# Mutations in a minibinder against Pseudomonas aeruginosa CbpD

The target is the chitin-binding type-4 domain of CbpD, a chitin-binding protein from Pseudomonas aeruginosa.

Target sequence: HGSMETPPSRVYGCFLEGPENPKSAACKAAVAAGGTQALYDWNGVNQGNANGNHQAVVPDGQLCGAGKALFKGLNLARSDWPSTAIAPDASGNFQFVYKASAPHATRYFDFYITKDGYNPEKPLAWSDLEPAPFCSITSVKLENGTYRMNCPLPQGKTGKHVIYNVWQRSDSPEAFYACIDVS

Starting binder sequence: QFNYLDPRFIRRLLRLIEEHLRVLERRLRQGRGDPRQIRVQLRLLRRFRRRLRRGGESSEGVRRIFRAVANMVQIVSDSDGREFDKEEFLRQ

A model of the two together, with the target as the first chain:
Amino acid sequence: HGSMETPPSRVYGCFLEGPENPKSAACKAAVAAGGTQALYDWNGVNQGNANGNHQAVVPDGQLCGAGKALFKGLNLARSDWPSTAIAPDASGNFQFVYKASAPHATRYFDFYITKDGYNPEKPLAWSDLEPAPFCSITSVKLENGTYRMNCPLPQGKTGKHVIYNVWQRSDSPEAFYACIDVS
Amino acid sequence: QFNYLDPRFIRRLLRLIEEHLRVLERRLRQGRGDPRQIRVQLRLLRRFRRRLRRGGESSEGVRRIFRAVANMVQIVSDSDGREFDKEEFLRQ
């Protein structure tokens, strides 16, 4: 179980605003649509039987909620989701910090990013993502409850994007999903 | 049907909250975990404790507090390699 701490995933960022009274319009709308329980469950945006076949278990328009009814508020098509400004370091890399509230044996962490011209006011579909991940990490070490992953950032991306993070376990078919709102 | 308004249950829930507050305060002092998340949990738990101590919560209100508290406890317990058993807590 887990989600992205740095940059905060959509669900984790909304939890950090306070589930009972979020401050941003987008997180308020997410609570109105799906309830507060989804935010308390920020580490549970998962599919138990993905087994690497993510598009079979997570439908278009439901990527951010992993196709689960509990997390439907995360799927709202809005241009005003709070985003984190990210930039590469001198080597072109960024360190993603994943909060592993329950660590698991890892097959991979894949990081996808939206294509240029993606429309945030349309439900996010698999075809809105670049077809290959820009980063794939297959070996992680748990440090202070987190996995720290150094990734090169895609070149030429400007403006608001969504990074879609997929954590596939190696010891079970379970996978975890996160939308990460960046700019 | 579980009686969320049982005073014995409410006392046990308050003890769970107080124990978890101490865990979180210790983690904050130790620099363990995300301090933003810990501070959000501290504020939520202190508000829930106040509401429970005041009395007058509906059965559904107490149930919702318990679910939120249990989730927050489970997240920290999992990171320590422990499980929080909600069903066992209700049976006591």

Every structure and binding outcome below is a computed prediction, not a measurement.

## R36N, R67Q and I75M

With the starting binder as the template, do R36N, R67Q and I75M favor or disfavor complex formation? They are predicted to disfavor it strongly.

In the template, binder Arg36, in helix 2, hydrogen-bonds to the backbone of target Glu5 and rests against target Leu16. In helix 3, binder Arg67 grazes target Gln37, and binder Ile75 lies against target Trp42 and Asn43. The candidate has no reliable bound arrangement, and no single mutation can be blamed.

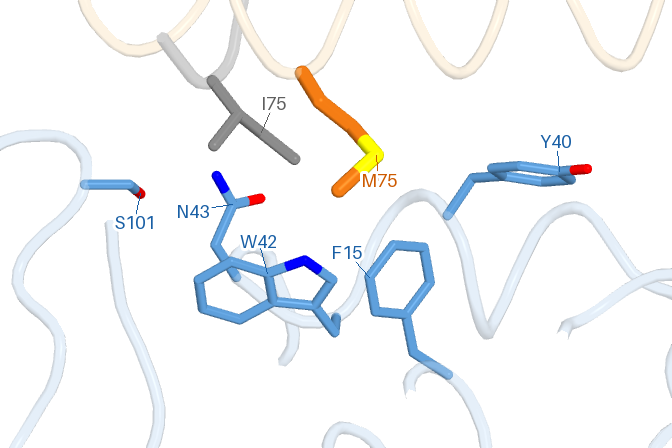
I75M near target Trp42 and Asn43, with the old side chain gray, the new one orange and target residues blue. Here and below, any dashes link polar atoms that lie close in one sampled model; the discussion ignores those that don't recur across predictions.

## R32S and S79T

Does the R32S, S79T candidate gain or lose affinity? It loses predicted affinity.

Binder loop residue Arg32 brushes target Asn144, whereas serine finds no lasting contact. In helix 3, binder Ser79 shares a backbone-to-backbone hydrogen bond with target Ser101, while threonine only skims target Lys99. Binder Asp34 and Arg36 also lose hydrogen bonds, and new ones from helix 3 apparently do not compensate.

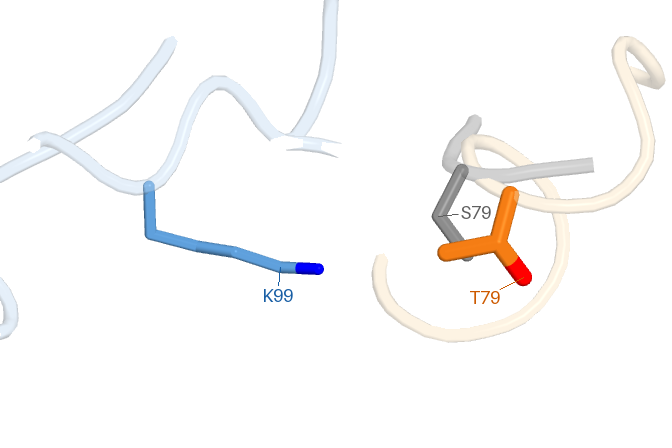
S79T and target Lys99, with the old binder overlaid on the new pose.

## R32S

Does R32S alone make a weaker or stronger partner? A weaker one, by prediction, so the template stands.

Here binder Ser32 hydrogen-bonds to target Asn144, yet binder Arg36 loses its bond to the target backbone and binder Gln37 leaves target Phe15. With other contacts forming too, the cause is unclear, but R32S is costly even without S79T.

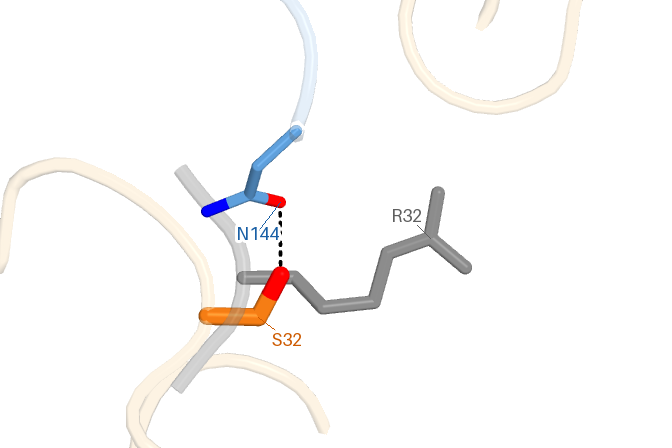
R32S beside target Asn144.

## Q37F

If the Q37F candidate were built, would it beat the template? Probably not; their predicted binding is about even.

Binder Gln37, in helix 2, sits against target Tyr12 and Phe15. Phenylalanine keeps both and reaches target Leu16, Trp42 and Lys99. A ring suits this largely aromatic patch, but binder Asp34 and Arg36 lose hydrogen bonds, which may cancel the benefit. The template keeps glutamine.

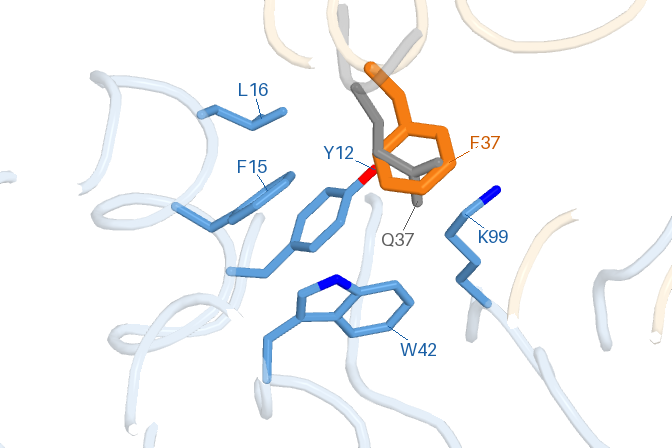
Q37F among target Tyr12, Phe15, Leu16, Trp42 and Lys99.

## R36Y, R67T and A68Q

After R36Y, R67T and A68Q, does binding go down? Yes, predicted binding falls sharply.

The mutations replace binder Arg36, which meets target Glu5 and Leu16, binder Arg67 near target Gln37, and binder Ala68, which sits in helix 3 against target Tyr40. Glutamine may be too large at 68, but the candidate's placement is too uncertain to show this, and either arginine could matter.

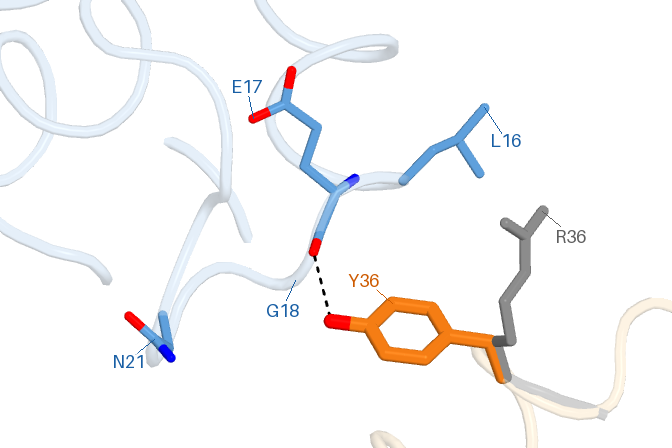
R36Y with target Leu16, Glu17, Gly18 and Asn21, the old binder overlaid on the new pose.

## G33Q

Is binding preserved with G33Q? Yes, predicted binding is essentially preserved, and the template stays.

The backbone of binder Gly33, in the loop, hydrogen-bonds to target Asn144. Glutamine gives that up for a glancing contact with target Lys99, while binder Asp78 gains a hydrogen bond to the backbone of target Ser101. The loop's bond seems replaceable.

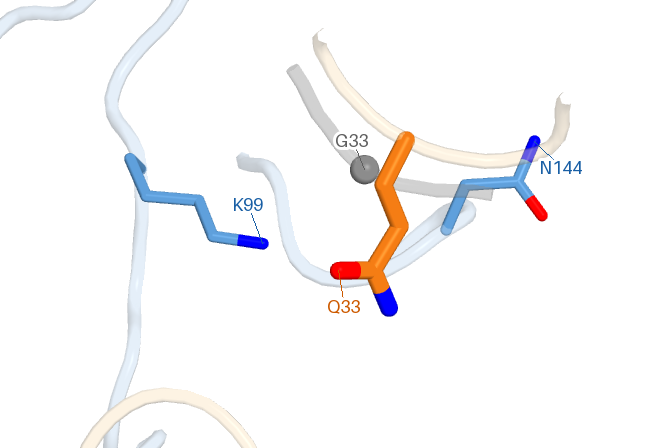
G33Q with target Lys99 and Asn144.

## V40W

Is complex formation favored or disfavored by V40W? Heavily disfavored, according to the prediction.

Binder Val40, in helix 2, nestles against the hydrophobic side chains of target Phe15 and Leu16. With tryptophan, no dependable complex emerges. The likely reason is size: a surface that fits a compact valine may have no room for an indole ring.

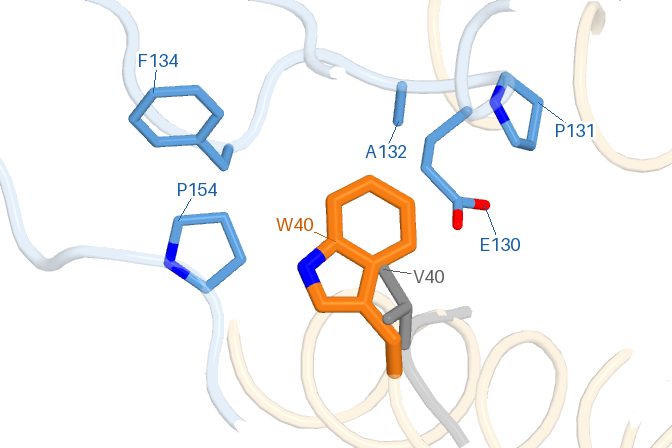
V40W with target Glu130, Pro131, Ala132, Phe134 and Pro154, the old binder overlaid on the new pose.

## L44S

Does the L44S candidate gain or lose affinity? It gains predicted affinity and becomes the template.

Binder Leu44, in helix 2, touches target Phe15, Pro19 and Tyr40. Serine keeps only the tyrosine contact but adds a hydrogen bond to it. Salt bridges also form from binder Asp34 to target Lys99 and from binder Arg51 to target Glu20, although contacts with target Glu5 are lost. The small polar side chain may let the helix settle more favorably.

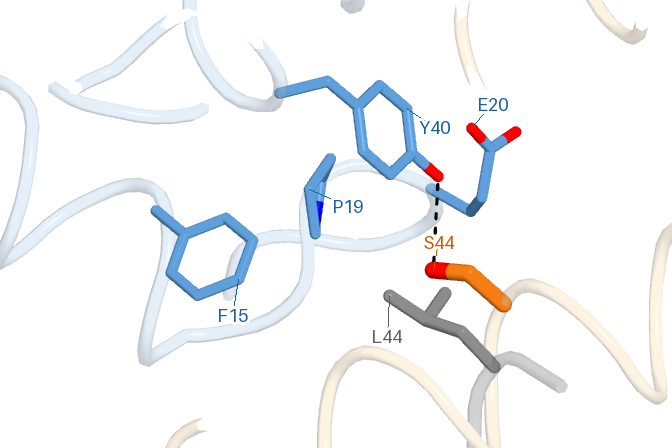
L44S among target Phe15, Pro19, Glu20 and Tyr40.

## Q37E, S44Y and F48S

Do Q37E, S44Y and F48S make a weaker or stronger partner? A much weaker one, the prediction suggests.

Binder Glu37 turns glutamine's hydrogen bond with target Lys99 into a salt bridge. Binder Tyr44 leans on target Glu20 and Tyr40 without serine's hydrogen bond, and binder Ser48 loses the hold that phenylalanine has on that same pair. Bulk at 44 or a gap at 48 could explain the fall, but neither is tested alone.

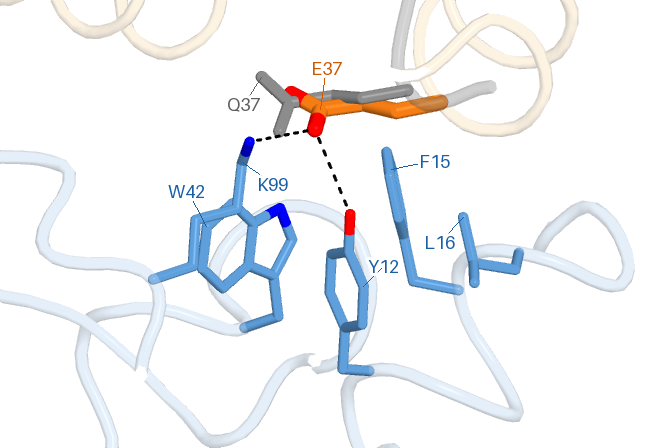
Q37E with target Tyr12, Phe15 and Lys99.

## S44F and M72I

Would a candidate built with S44F and M72I outperform the template? Probably not; its predicted binding falls far short.

Binder Ser44 and Met72 meet target Tyr40 from helices 2 and 3, and the candidate has no trustworthy pose to compare. Phenylalanine adds bulk and cannot make serine's hydrogen bond. That fits a preference for a small polar residue at 44, though M72I may contribute.

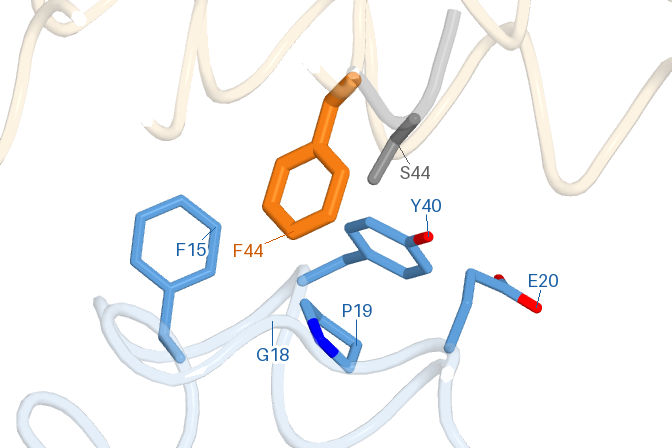
S44F near target Phe15, Pro19, Glu20 and Tyr40.

## A68F

Does binding drop after A68F? Yes, it is predicted to drop steeply.

Binder Ala68 rests on target Tyr40, and its backbone hydrogen-bonds to target Gln37. Phenylalanine touches both but loses that bond, and farther away binder Asp34 lets go of target Tyr12 and Lys99. The ring probably acts as a wedge where helix 3 needs to lie close.

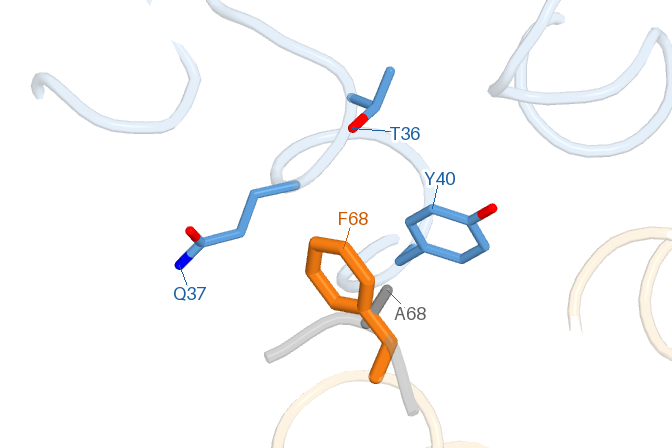
A68F beside target Thr36, Gln37 and Tyr40.

## N71S and I75T

Is binding preserved with N71S and I75T? It is predicted to be preserved and improved, so both join the template.

Like asparagine, binder Ser71 contacts target Tyr40 and hydrogen-bonds to target Asp41, and it adds a bond to target Gln37. One turn along helix 3, binder Thr75 exchanges isoleucine's contact with target Trp42 for a hydrogen bond to target Asn43. Short hydroxyl side chains plausibly suit these polar neighbors, but the credit cannot be divided.

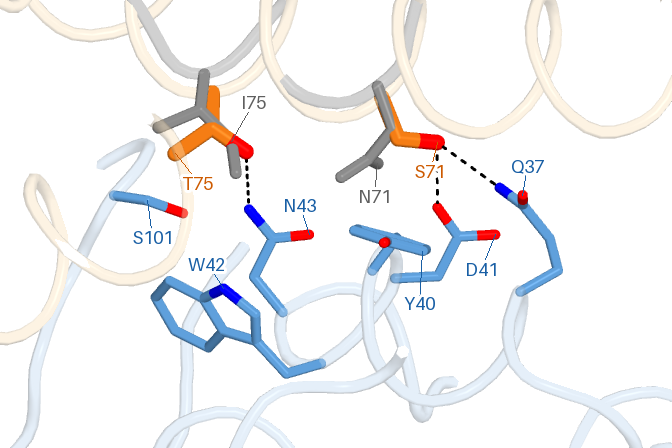
N71S and I75T with target Gln37, Tyr40, Asp41, Trp42 and Asn43.

## A68S

Does A68S favor or disfavor complex formation? Neither; predicted binding is about level, and alanine stays.

Binder Ser68 keeps alanine's contacts with target Gln37 and Tyr40 and adds a side-chain hydrogen bond to the glutamine. Meanwhile, binder Asp34 loses its salt bridge to target Lys99. Small size seems to matter more here than polarity.

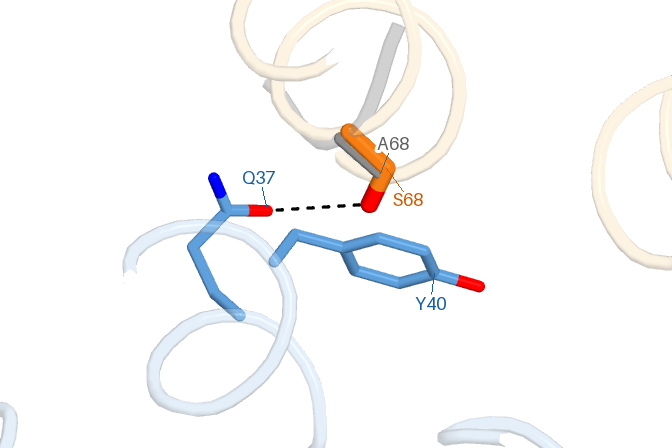
A68S beside target Gln37 and Tyr40.

## Q37E, M72I and T75I

Is affinity gained or lost with Q37E, M72I and T75I? A slight gain is predicted, making this candidate the template.

Binder Glu37 retains glutamine's contacts with target Tyr12 and Phe15 and forms a salt bridge to target Lys99, while binder Asp34 loses its own. That exchange may limit the benefit. Binder Ile72 rests on target Tyr40 as methionine does, and the restored Ile75 trades a hydrogen bond for packing against target Trp42 and Asn43.

No mutation is isolated, but the tolerance of Q37E and M72I here points toward the mutations at 44 and 48 as causes of the earlier losses.

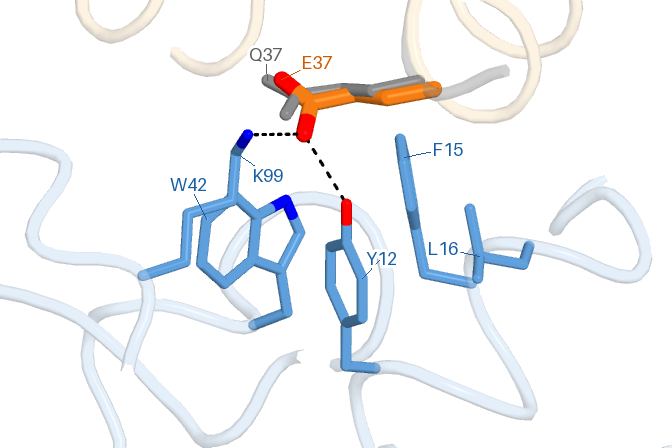
Q37E among target Tyr12, Phe15, Leu16, Trp42 and Lys99.

## I72L, I75L and D78Q

Is the I72L, I75L, D78Q candidate a weaker or stronger partner? Apparently neither, by prediction, so the template is unchanged.

Binder Leu72 keeps target Tyr40 and adds target Phe15, while binder Leu75 keeps target Trp42 and loses target Asn43. Binder residue 78 only brushes the target in either form. Positions 72 and 75 seem to accept reshaped hydrophobic side chains of the same size.

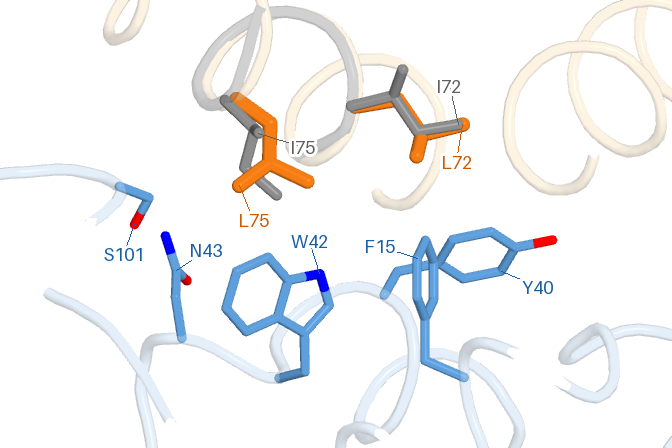
I75L and I72L with target Phe15, Tyr40, Trp42 and Asn43.

## R47I and R67L

Would a candidate carrying R47I and R67L beat the template? Probably not; they are expected to bind about equally, and neither mutation is kept.

Binder residue 47, in helix 2, lies against target Glu20 as arginine or isoleucine. Binder Leu67 loses arginine's packing against target Gln37 but keeps the backbone hydrogen bond. Neither positive charge appears essential.

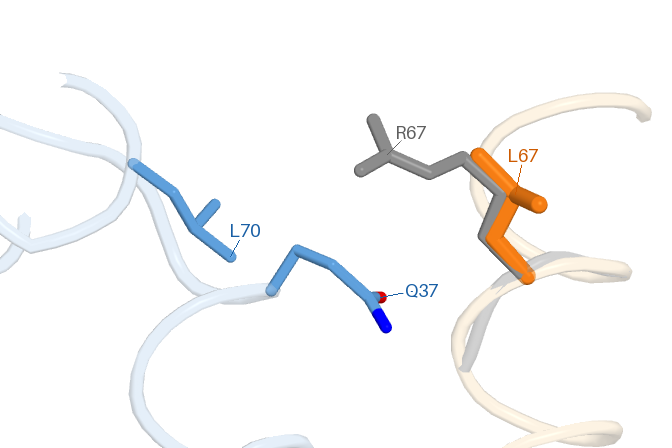
R67L with target Gln37 and Leu70.

## What this target wants from a binder

The best design carries Q37E, L44S, N71S and M72I, and is predicted to bind far better than the starting binder.

Final binder sequence: QFNYLDPRFIRRLLRLIEEHLRVLERRLRQGRGDPREIRVQLRSLRRFRRRLRRGGESSEGVRRIFRAVASIVQIVSDSDGREFDKEEFLRQ

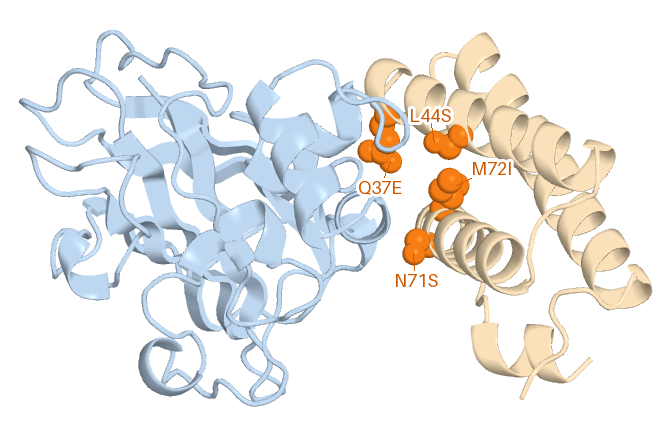
The final complex, with the target pale blue, the binder pale orange and side chains that differ from the start as orange spheres.

The predictions favor two helices gathered around target Tyr40. Binder Ser44 hydrogen-bonds to it, while binder Phe48, Ala68, Ser71 and Ile72 pack around it. Small side chains suit binder positions 44 and 68, and probably 71, where serine bonds to target Gln37 and Asp41. Isoleucine or leucine serves at binder positions 72 and 75, and threonine is also accepted at 75.

Along helix 2, the predictions favor a compact hydrophobic residue at binder position 40, against target Phe15 and Leu16. Binder position 37 is more permissive: glutamate pairs with target Lys99 and Tyr12, but glutamine and phenylalanine are also accommodated.

The clearest things to avoid are large rings at binder positions 40 and 68, and probably at 44, where they appear only alongside other mutations. Replacing binder Arg32 with serine also lowers predicted binding. On this surface, the fit of a side chain appears to matter more than the extra contacts it makes.